# Side-chain changes in an antibody Fv designed against a hymenopteran globin

The target is a globin domain-containing protein from Hymenoptera. The site combines helical surface with neighboring loops and presents both acidic and nonpolar side chains.

Target sequence: MGSSVSLFWGSANDNVLDPATGLTGRQKKLVQNMWAVVRKEPIPNGVAIMLAYFKKYPEYQKVFTHFKDVPLEELSANKKFQAHCLNIVTALNNVIDSINDPALLEANLVAIGERHHRRGQTKEQFLHLKEVIAEVLRQKLGAKFTAETAEAWNKTIDAAYTGIFQPFST

Starting antibody Fv: VH: EVQLVESGGGLVQPGGSLRLSCAASGFKIKYYIIHWVRQAPGKGLEWVASIYPKDGSTSYADSVKGRFTISADTSKNTAYLQMNSLRAEDTAVYYCARELILIRIKIFVYWGQGTLVTVSS VL: DIQMTQSPSSLSASVGDRVTITCRASQSIGDNLAWYQQKPGKAPKLLIYSYNLLWSGVPSRFSGSRSGTDFTLTISSLQPEDFATYYCQQGYSSNNLRITFGQGTKVEIK

A model of the two together, with the target as the first chain:
């Protein structure tokens, strides 16, 4: 008849593609496991991401009225900057924590998109941020940021951007 | 909370017209594909029409093409189904339904409770 | 249009029974099949999408499988709240193909 639940159930969907995210169960586990390490140090890692972003794209610092004129070498100690960086990590936490719940994921992503679109932020700014986050993760994690994990991460961010970009220009 | 509420159903003679409304709350219909799905008494589900209000694109089942028009008023957060030249076989409960943004296949996640249309002499 | 043929059209079962419902597509639809549950007087509820992915809050006794164009919904141990009509549905995301439902399978208490 049917199988009973056992200790060996739990990998049944590892190779099945979830069309909501474009990720397999295995890829979701890789992203969740990698991010669990990163989220243990949310301020240092958020600061690393945002400093790398402003170094590569200096004009994007001007969008942030509270620290648009703060020199890069002073930003890491600035408490308002640290609070903003923490908010970015928290947003990523919410995306990754809802990766198996498409309705919750959608709700989180649309809210982010409406807020940022209302503030005049663009798709290009988000796409450059995706590039920068991947570079920082590679530097931070080294060999642990495998090609397979990087692919899963990029697919996760692509799925998130589909929802975030909905209120952006037609 | 996402909600869809249909209204405008009732009794109408063959050849007549009726307009159904689907009032949405908890989301902006501009950014979502909205569908009408009907169910004749004692029968199965039949997709009728779809609209994507952001770009205005529509599609229709062959059984209603040329007789029904789907539309949306984003300022009222409401979709509509204008039904003309009604026939007895159009008798059904009419549901409106919404897709998720993220899914690459067409599935109906949120449904209204339906409104009954009866076409009878 | 792609035809979706469900079988059986109805079945009688007892609480605790294993129930299997089959849906056949008239042509390949890949993984693009959903299952819905509908109780009298209520709108359908999504159970499964992409043939075997459980929707949020759906009990683990529900499962889906595929062999080619044949799709199966299984209820491993039928509960009182599972007596309902079940529909399969296909919907391609890649073009103008229209959405179609199976004719339904009514699961009744024995």
């Amino acid at each position: 008849m049917g199988s009973s639940v056992s200790l060996f159930w739990g990998s049944a969907n590892d190779n099945v593609l979830d069309p909501a995210t474009g990720l397999t169960g295995r890829q979701k586990k890789l992203v969740q496991n990698m991010w669990a390490v990163v989220r243990k140090e949310p301020i240092p890692n958020g600061v690393a991401i945002m400093l790398a972003y402003f170094k590569k794209y200096p004009e994007y610092q001007k969008v942030f009225t509270h620290f648009k004129d703060v020199p890069l070498e002073e930003l890491s100690a600035n408490k308002k900057f640290q609070a903003h960086c923490l908010n970015i990590v928290t947003a990523l936490n919410n995306v990754i924590d809802s990766i198996n719940d498409p309705a919750l994921l959608e709700a989180n992503l649309v809210a982010i998109g409406e807020r940022h679109h209302r503030r005049g932020q663009t798709k290009e700014q988000f796409l450059h941020l995706k590039e920068v986050i991947a570079e920082v993760l590679r530097q931070k994690l080294g060999a642990k940021f495998t090609a397979e994990t990087a692919e899963a991460w990029n697919k996760t961010i692509d799925a998130a951007y589909t929802g975030i970009f909905q209120p952006f220009s037609t | 909370e996402v909600q869809l509420v249909e209204s405008g159903g009732g009794l109408v003679q063959p050849g007549g017209s009726l307009r159904l409304s689907c009032a949405a709350s908890g989301f902006k219909i501009k950014y979502y594909i909205i569908h009408w799905v009907r169910q004749a008494p004692g029968k199965g589900l039949e997709w009728v029409a779809s609209i994507y209000p952001k770009d205005g694109s529509t599609s229709y089942a062959d059984s209603v093409k040329g007789r029904f028009t789907i539309s949306a008023d984003t300022s009222k957060n409401t979709a509509y189904l204008q039904m003309n030249s009604l026939r007895a076989e159009d008798t059904a409960v009419y549901y409106c339904a919404r897709e998720l943004i993220l899914i690459r296949i067409k599935i109906f996640v949120y449904w209204g409770q339906g409104t009954l249309v009866t076409v009878s002499s | 249009d792609i035809q979706m043929t469900q079988s059986p059209s109805s079945l009688s079962a007892s609480v605790g029974d294993r129930v299997t419902i089959t849906c056949r597509a008239s042509q390949s639809i890949g993984d693009n099949l959903a299952w819905y549950q509908q109780k009298p007087g209520k709108a359908p509820k999504l159970l499964i999408y992409s043939y075997n992915l459980l929707w949020s809050g759906v009990p683990s006794r529900f499962s889906g499988s595929r062999s080619g164009t044949d799709f199966t919904l299984t209820i491993s141990s039928l509960q009182p709240e599972d007596f309902a009509t079940y529909y399969c549905q296909q919907g391609y995301s890649s073009n103008n193909l229209r959405i179609t439902f199976g004719q339904g399978t009514k699961v009744e208490i024995k």

All structures and binding effects described here are computed, not measured. Binder residues carry the prefix HC (heavy chain) or LC (light chain), and residues without a prefix belong to the target. Numbering runs sequentially along each chain and follows no antibody scheme.

The helical part of the site comprises P102, A103, L105, E106, L109, V110, E114, A159, T162, G163, Q166 and P167. The loops contribute V16 through A20, and D101. In the starting model, the heavy chain lies mainly against the helices, while the light chain covers D18, P19, P102 and A103. Each variant is built on the current lead, initially this starting design, and compared with it.

## 1. HC L100G

HC L100, in CDR-H3, packs against P102 and E106, and the change removes its side chain. For the binder carrying HC L100G, predicted association with the target is strongly disfavored relative to the current lead.

No reliable bound structure emerges. Glycine probably leaves a gap over the helix and makes the loop more flexible. The change is dropped.

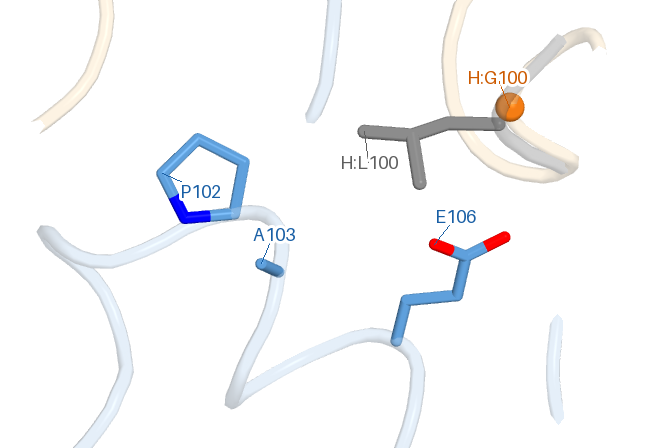
HC L100G beside P102, A103 and E106, with the old side chain in gray, the new one in orange and target residues in blue. Dashes in these pictures mark polar contacts in a single prediction; the description keeps to bonds found in a majority of the models.

## 2. LC S56D

LC S56, in CDR-L2, only grazes D101. Binding is modelled for LC S56D, which hurts it severely.

The variant cannot be placed on the target with confidence. A carboxylate next to that of D101 would be repelled, a plausible reason why so marginal a position matters. The serine stays.

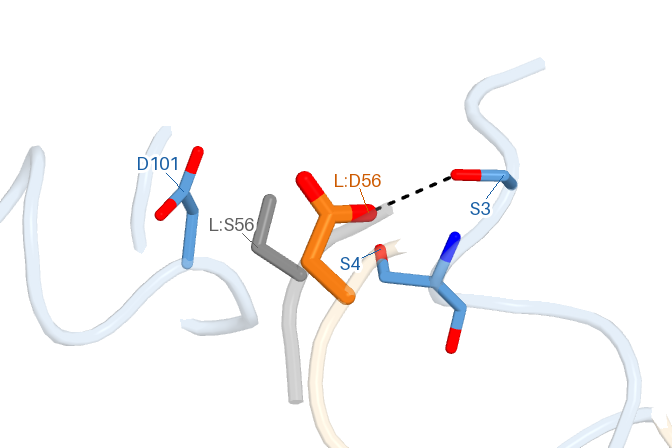
LC S56D with target residues S3, S4 and D101.

## 3. LC Y49F/S56H

The framework residue LC Y49 hydrogen-bonds to D18 and packs against D18 and P19, while LC S56 lies at the edge of D101. Predicted engagement of the target by the LC Y49F/S56H variant wanes sharply.

Its binding mode is uncertain. Phenylalanine lacks the hydroxyl that can bond to D18, and histidine adds bulk near D101. Either could be responsible, and neither is kept.

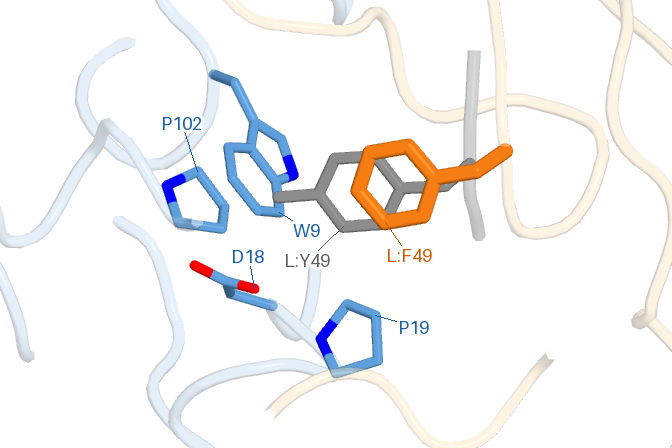
LC Y49F with target residues W9, D18, P19 and P102.

## 4. HC L100V

This change shortens HC L100, which rests on P102 and E106, while keeping it nonpolar. The predicted effect of HC L100V on affinity is highly detrimental.

The model gives no dependable pose. Together with the glycine result, this suggests that the position needs enough reach to cover the helix, and that hydrophobic character alone is insufficient. The leucine remains in the lead.

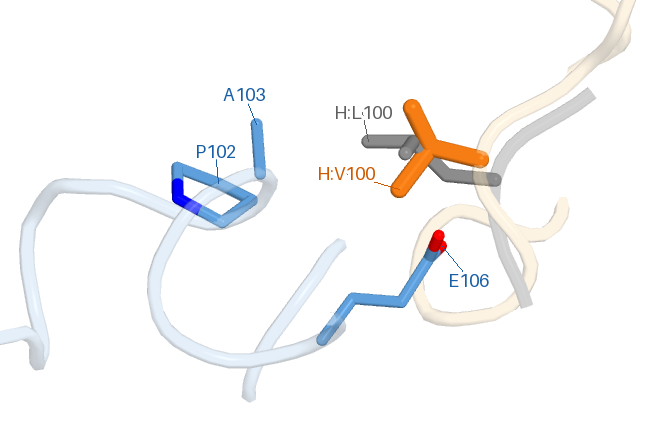
HC L100V with target residues P102, A103 and E106.

## 5. HC L100I/L102I

Two CDR-H3 leucines become their branched isomer. HC L100 contacts P102 and E106, and HC L102 sits among A20, L105, L109 and T162. The HC L100I/L102I variant is predicted to bind about as strongly as the current lead.

HC I100 now packs against A103 and E106. HC I102 keeps A20 and L105 but exchanges L109 and T162 for P102, and HC I103 picks up P19 and P102. Preserving side-chain volume seems to let the loop repack without net gain or loss. The pair is not adopted.

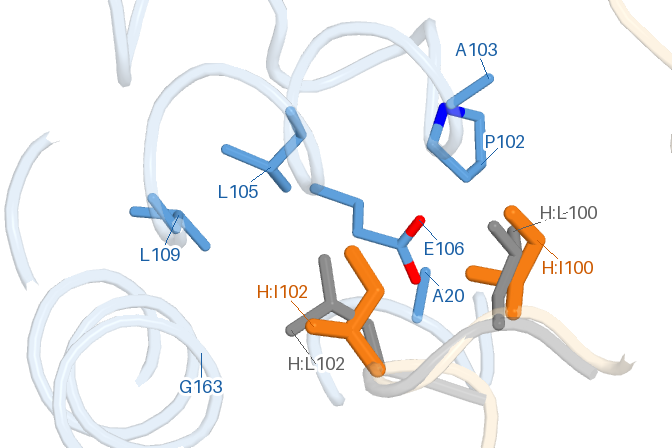
HC L100I/L102I with target residues including A20, P102, L105, E106 and L109.

## 6. HC Y32R with LC Y49F

HC Y32, in CDR-H1, packs against E106, and LC Y49 lies on D18 and P19 with a hydrogen bond to D18. After HC Y32R and LC Y49F, the binder is expected to bind far more loosely.

No credible complex is obtained. Arginine might seem suited to E106, but HC R98 already pairs with that glutamate. Both variants containing LC Y49F fare badly, which casts suspicion on the lost hydroxyl without isolating it. Both changes are discarded.

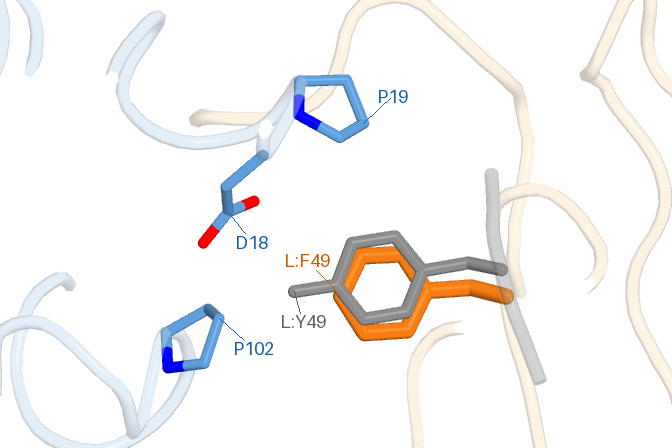
LC Y49F with target residues D18, P19 and P102.

## 7. HC I107E

HC I107 belongs to CDR-H3 but makes no consistent contact with the target. With HC I107E, computed association is heavily disfavored relative to the current lead.

The bound arrangement is unresolved, and direct contacts do not explain the loss. The isoleucine may support the loop from within, a role that a charged side chain would fill poorly. It is retained.

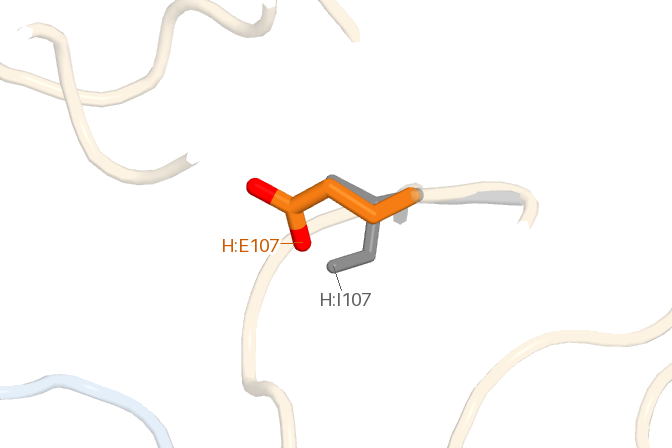
HC I107E, with no target residue near enough to be drawn.

## 8. LC S50L

LC S50, in CDR-L2, packs against P19. In the binding prediction, LC S50L does substantial harm.

The variant has no well-defined position on the target. Leucine often packs well on proline, but a space that fits serine may be too tight for it. The lead is unchanged.

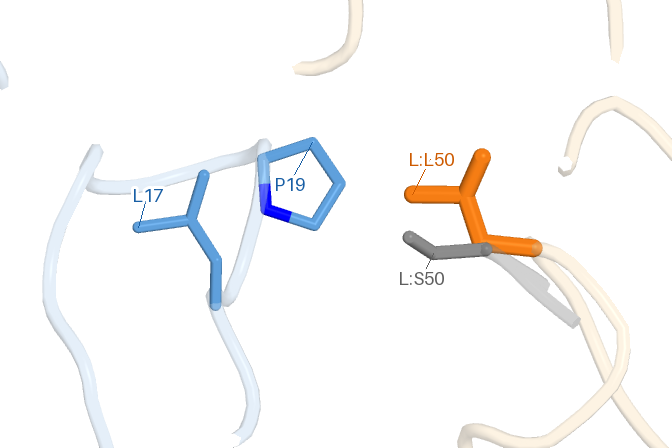
LC S50L with target residues L17 and P19.

## 9. HC R104L

HC R104, in CDR-H3, makes only glancing contact with P19. Modelled engagement of the target by the HC R104L variant weakens.

HC L104 forms a backbone-to-backbone hydrogen bond with P19, but HC L100 loses E106, and HC L102 loses A20 and L109. The loop apparently shifts, gaining a peripheral bond at the expense of central packing. Removing a positive charge near an acidic site may also cost something. The change is not kept.

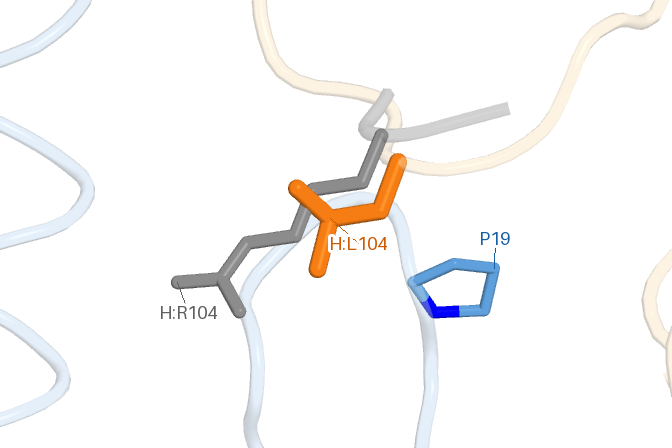
HC R104L with target residue P19.

## 10. HC E99G with LC L53N

HC E99, in CDR-H3, has no persistent target contact, whereas LC L53, in CDR-L2, packs against D18. The expected effect of HC E99G with LC L53N on affinity is severely detrimental.

No trustworthy pose is available to interpret. Glycine could loosen CDR-H3, and asparagine gives up nonpolar surface, but this variant cannot separate the two effects. The pair is set aside.

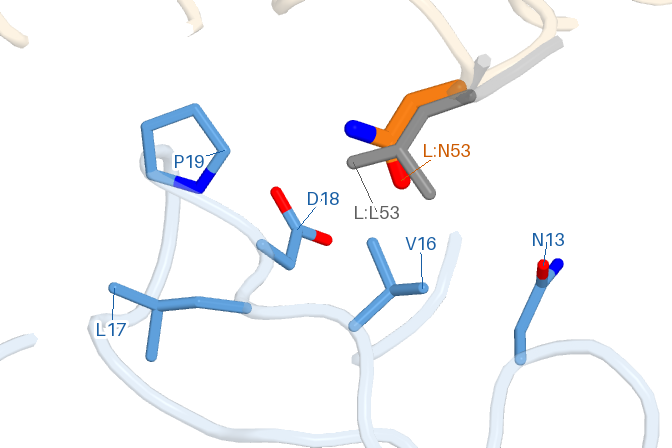
LC L53N, laid onto the earlier design's pose, with target residues N13, V16, L17, D18 and P19.

## 11. HC L100H

Here a polar ring replaces HC L100, the leucine lying on P102 and E106. In the model, the HC L100H variant appears to bind more strongly than the current lead.

HC H100 keeps both packing contacts and adds a hydrogen bond to the backbone of P102. Nearby, HC I103 gains contact with P19, and LC Y49 with P102. Histidine probably supplies the reach that glycine and valine lack, plus a polar group that leucine and isoleucine cannot offer. This variant becomes the lead.

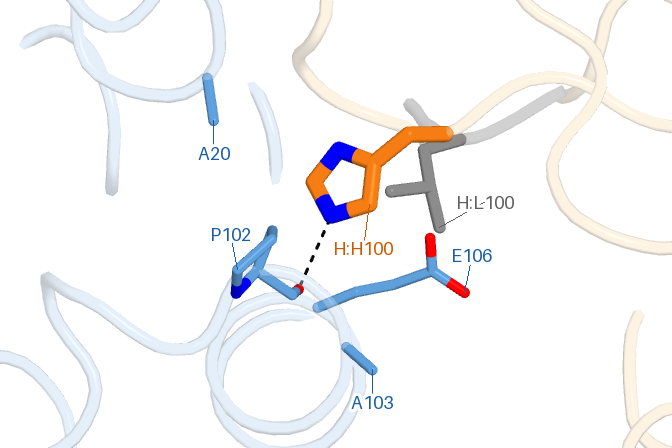
HC L100H with target residues A20, P102, A103 and E106.

## 12. LC S56Y

In the current lead, LC S56 hydrogen-bonds to D101. After LC S56Y, the binder is predicted to bind more loosely.

The tyrosine packs against D101 without that bond, and LC Y49 loses P102. A salt bridge between HC K28 and E114, seen in the starting design, reappears but evidently does not compensate. As with the aspartate and histidine variants, the result fits a preference for a small, neutral hydrogen-bond donor. The serine is kept.

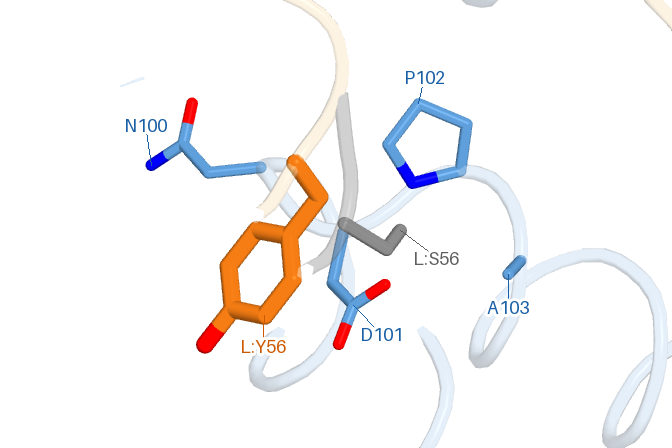
LC S56Y with target residues N100, D101, P102 and A103.

## 13. HC L102F

HC L102 occupies the largely nonpolar patch formed by A20, L105, L109 and T162. For the binder carrying HC L102F, predicted association is greatly disfavored relative to the current lead.

No convincing bound structure results. Because isoleucine is tolerated here, at least alongside HC L100I, the likely problem is the size and rigidity of the aromatic ring. The leucine stays.

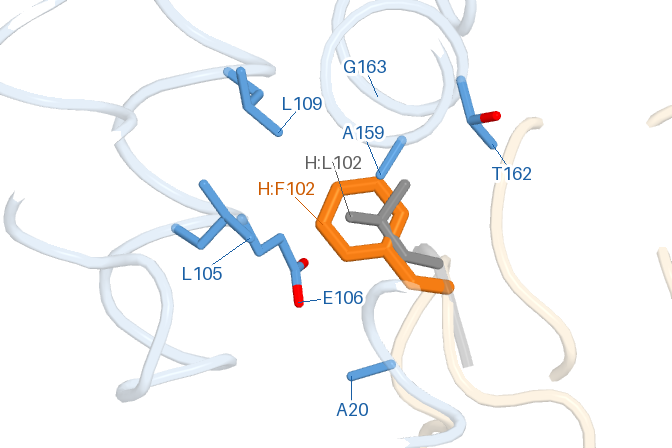
HC L102F with target residues including A20, L105, L109 and T162.

## 14. HC R104K with LC L53N

HC R104 brushes P19, and LC L53 rests against D18. Binding is computed for HC R104K with LC L53N, and the combination helps.

LC N53 hydrogen-bonds to the backbone of L17, while HC K104 keeps the positive charge but has no stable target contact. LC W55 regains packing on A103, and HC I103 loses P19. An amide plausibly suits the exposed loop backbone, although neither change is tested alone. The result also points toward HC E99G as the liability in variant 10, though the background differs. Both changes enter the lead.

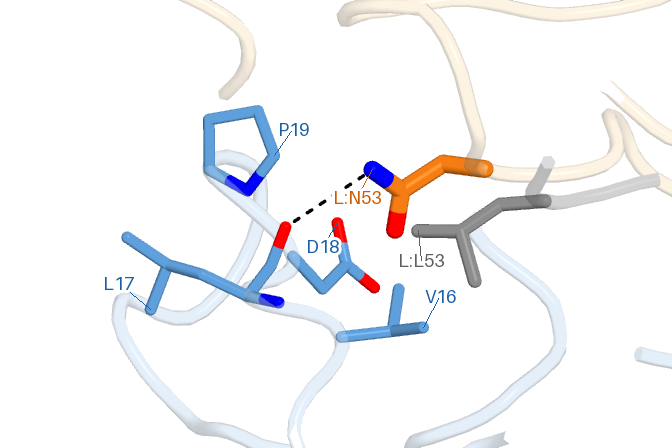
LC L53N with target residues V16, L17, D18 and P19.

## 15. HC K30S

HC K30, in CDR-H1, does not contact the target consistently. Predicted engagement of the target by the HC K30S variant intensifies.

The serine itself only skims Q166. However, HC Y31 now packs against V110 and hydrogen-bonds to E114, and HC Y32 recovers its packing on E106. The benefit therefore seems indirect, with the shorter side chain letting CDR-H1 settle against the helix. The change is carried forward.

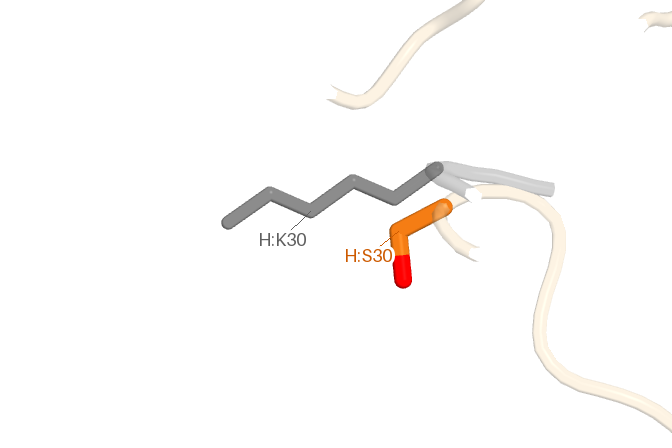
HC K30S, with no target residue near enough to be drawn.

## 16. HC Y32F

HC Y32 packs against E106, and this change removes its hydroxyl. No appreciable effect on affinity is expected from HC Y32F.

HC F32 makes the same contact, suggesting that the ring does the work at this position. The lead keeps its tyrosine.

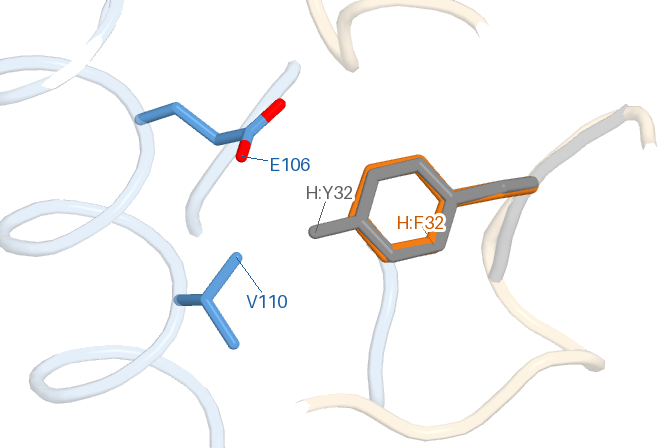
HC Y32F with target residues E106 and V110.

## The best design and what the target favors

The best design carries HC K30S/L100H/R104K and LC L53N. It is predicted to bind far better than the starting design, and its interface is modelled with confidence.

Its sequence is: VH: EVQLVESGGGLVQPGGSLRLSCAASGFKISYYIIHWVRQAPGKGLEWVASIYPKDGSTSYADSVKGRFTISADTSKNTAYLQMNSLRAEDTAVYYCAREHILIKIKIFVYWGQGTLVTVSS VL: DIQMTQSPSSLSASVGDRVTITCRASQSIGDNLAWYQQKPGKAPKLLIYSYNNLWSGVPSRFSGSRSGTDFTLTISSLQPEDFATYYCQQGYSSNNLRITFGQGTKVEIK

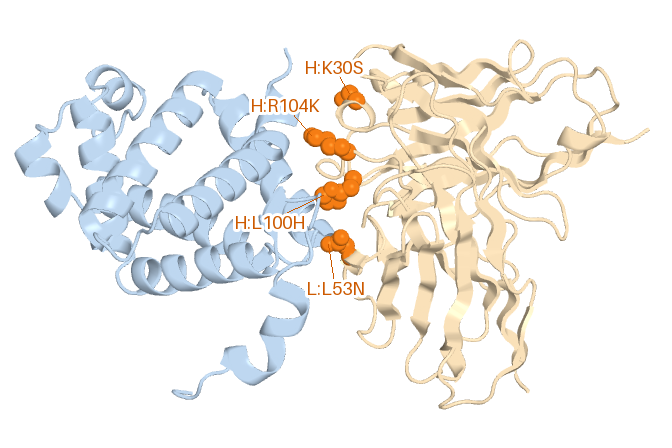
The whole final complex, with the target in pale blue, the binder in pale orange and side chains that differ from the start as orange spheres.

At the center of the site, the predictions favor a CDR-H3 that fits the helices closely. HC 100 needs reach and does best as histidine, which covers P102 and E106 and bonds to the P102 backbone. HC 102 suits a leucine-sized aliphatic side chain against A20, L105, L109 and T162. E106 is further held by a salt bridge from HC R98, a backbone hydrogen bond from HC I101 and an aromatic ring at HC 32.

On the heavy-chain flank, HC K28 and HC Y31 engage E114, while HC Y31, HC Y52 and HC K54 hydrogen-bond to Q166. These residues are not varied, but the neighboring HC 30 does better as serine than as lysine. On the light-chain flank, the models favor neutral polar groups: LC Y49 at D18, LC N53 at the L17 backbone, and small serines at LC 50 and LC 56, facing P19 and D101. LC W55 adds packing on P102 and A103.

The predictions argue against shrinking HC 100, adding bulk at HC 102, LC 50 or LC 56, and placing negative charge beside D101. They also disfavor leucine at HC 104, glutamate at HC 107 and, less certainly, glycine at HC 99 and loss of the LC Y49 hydroxyl.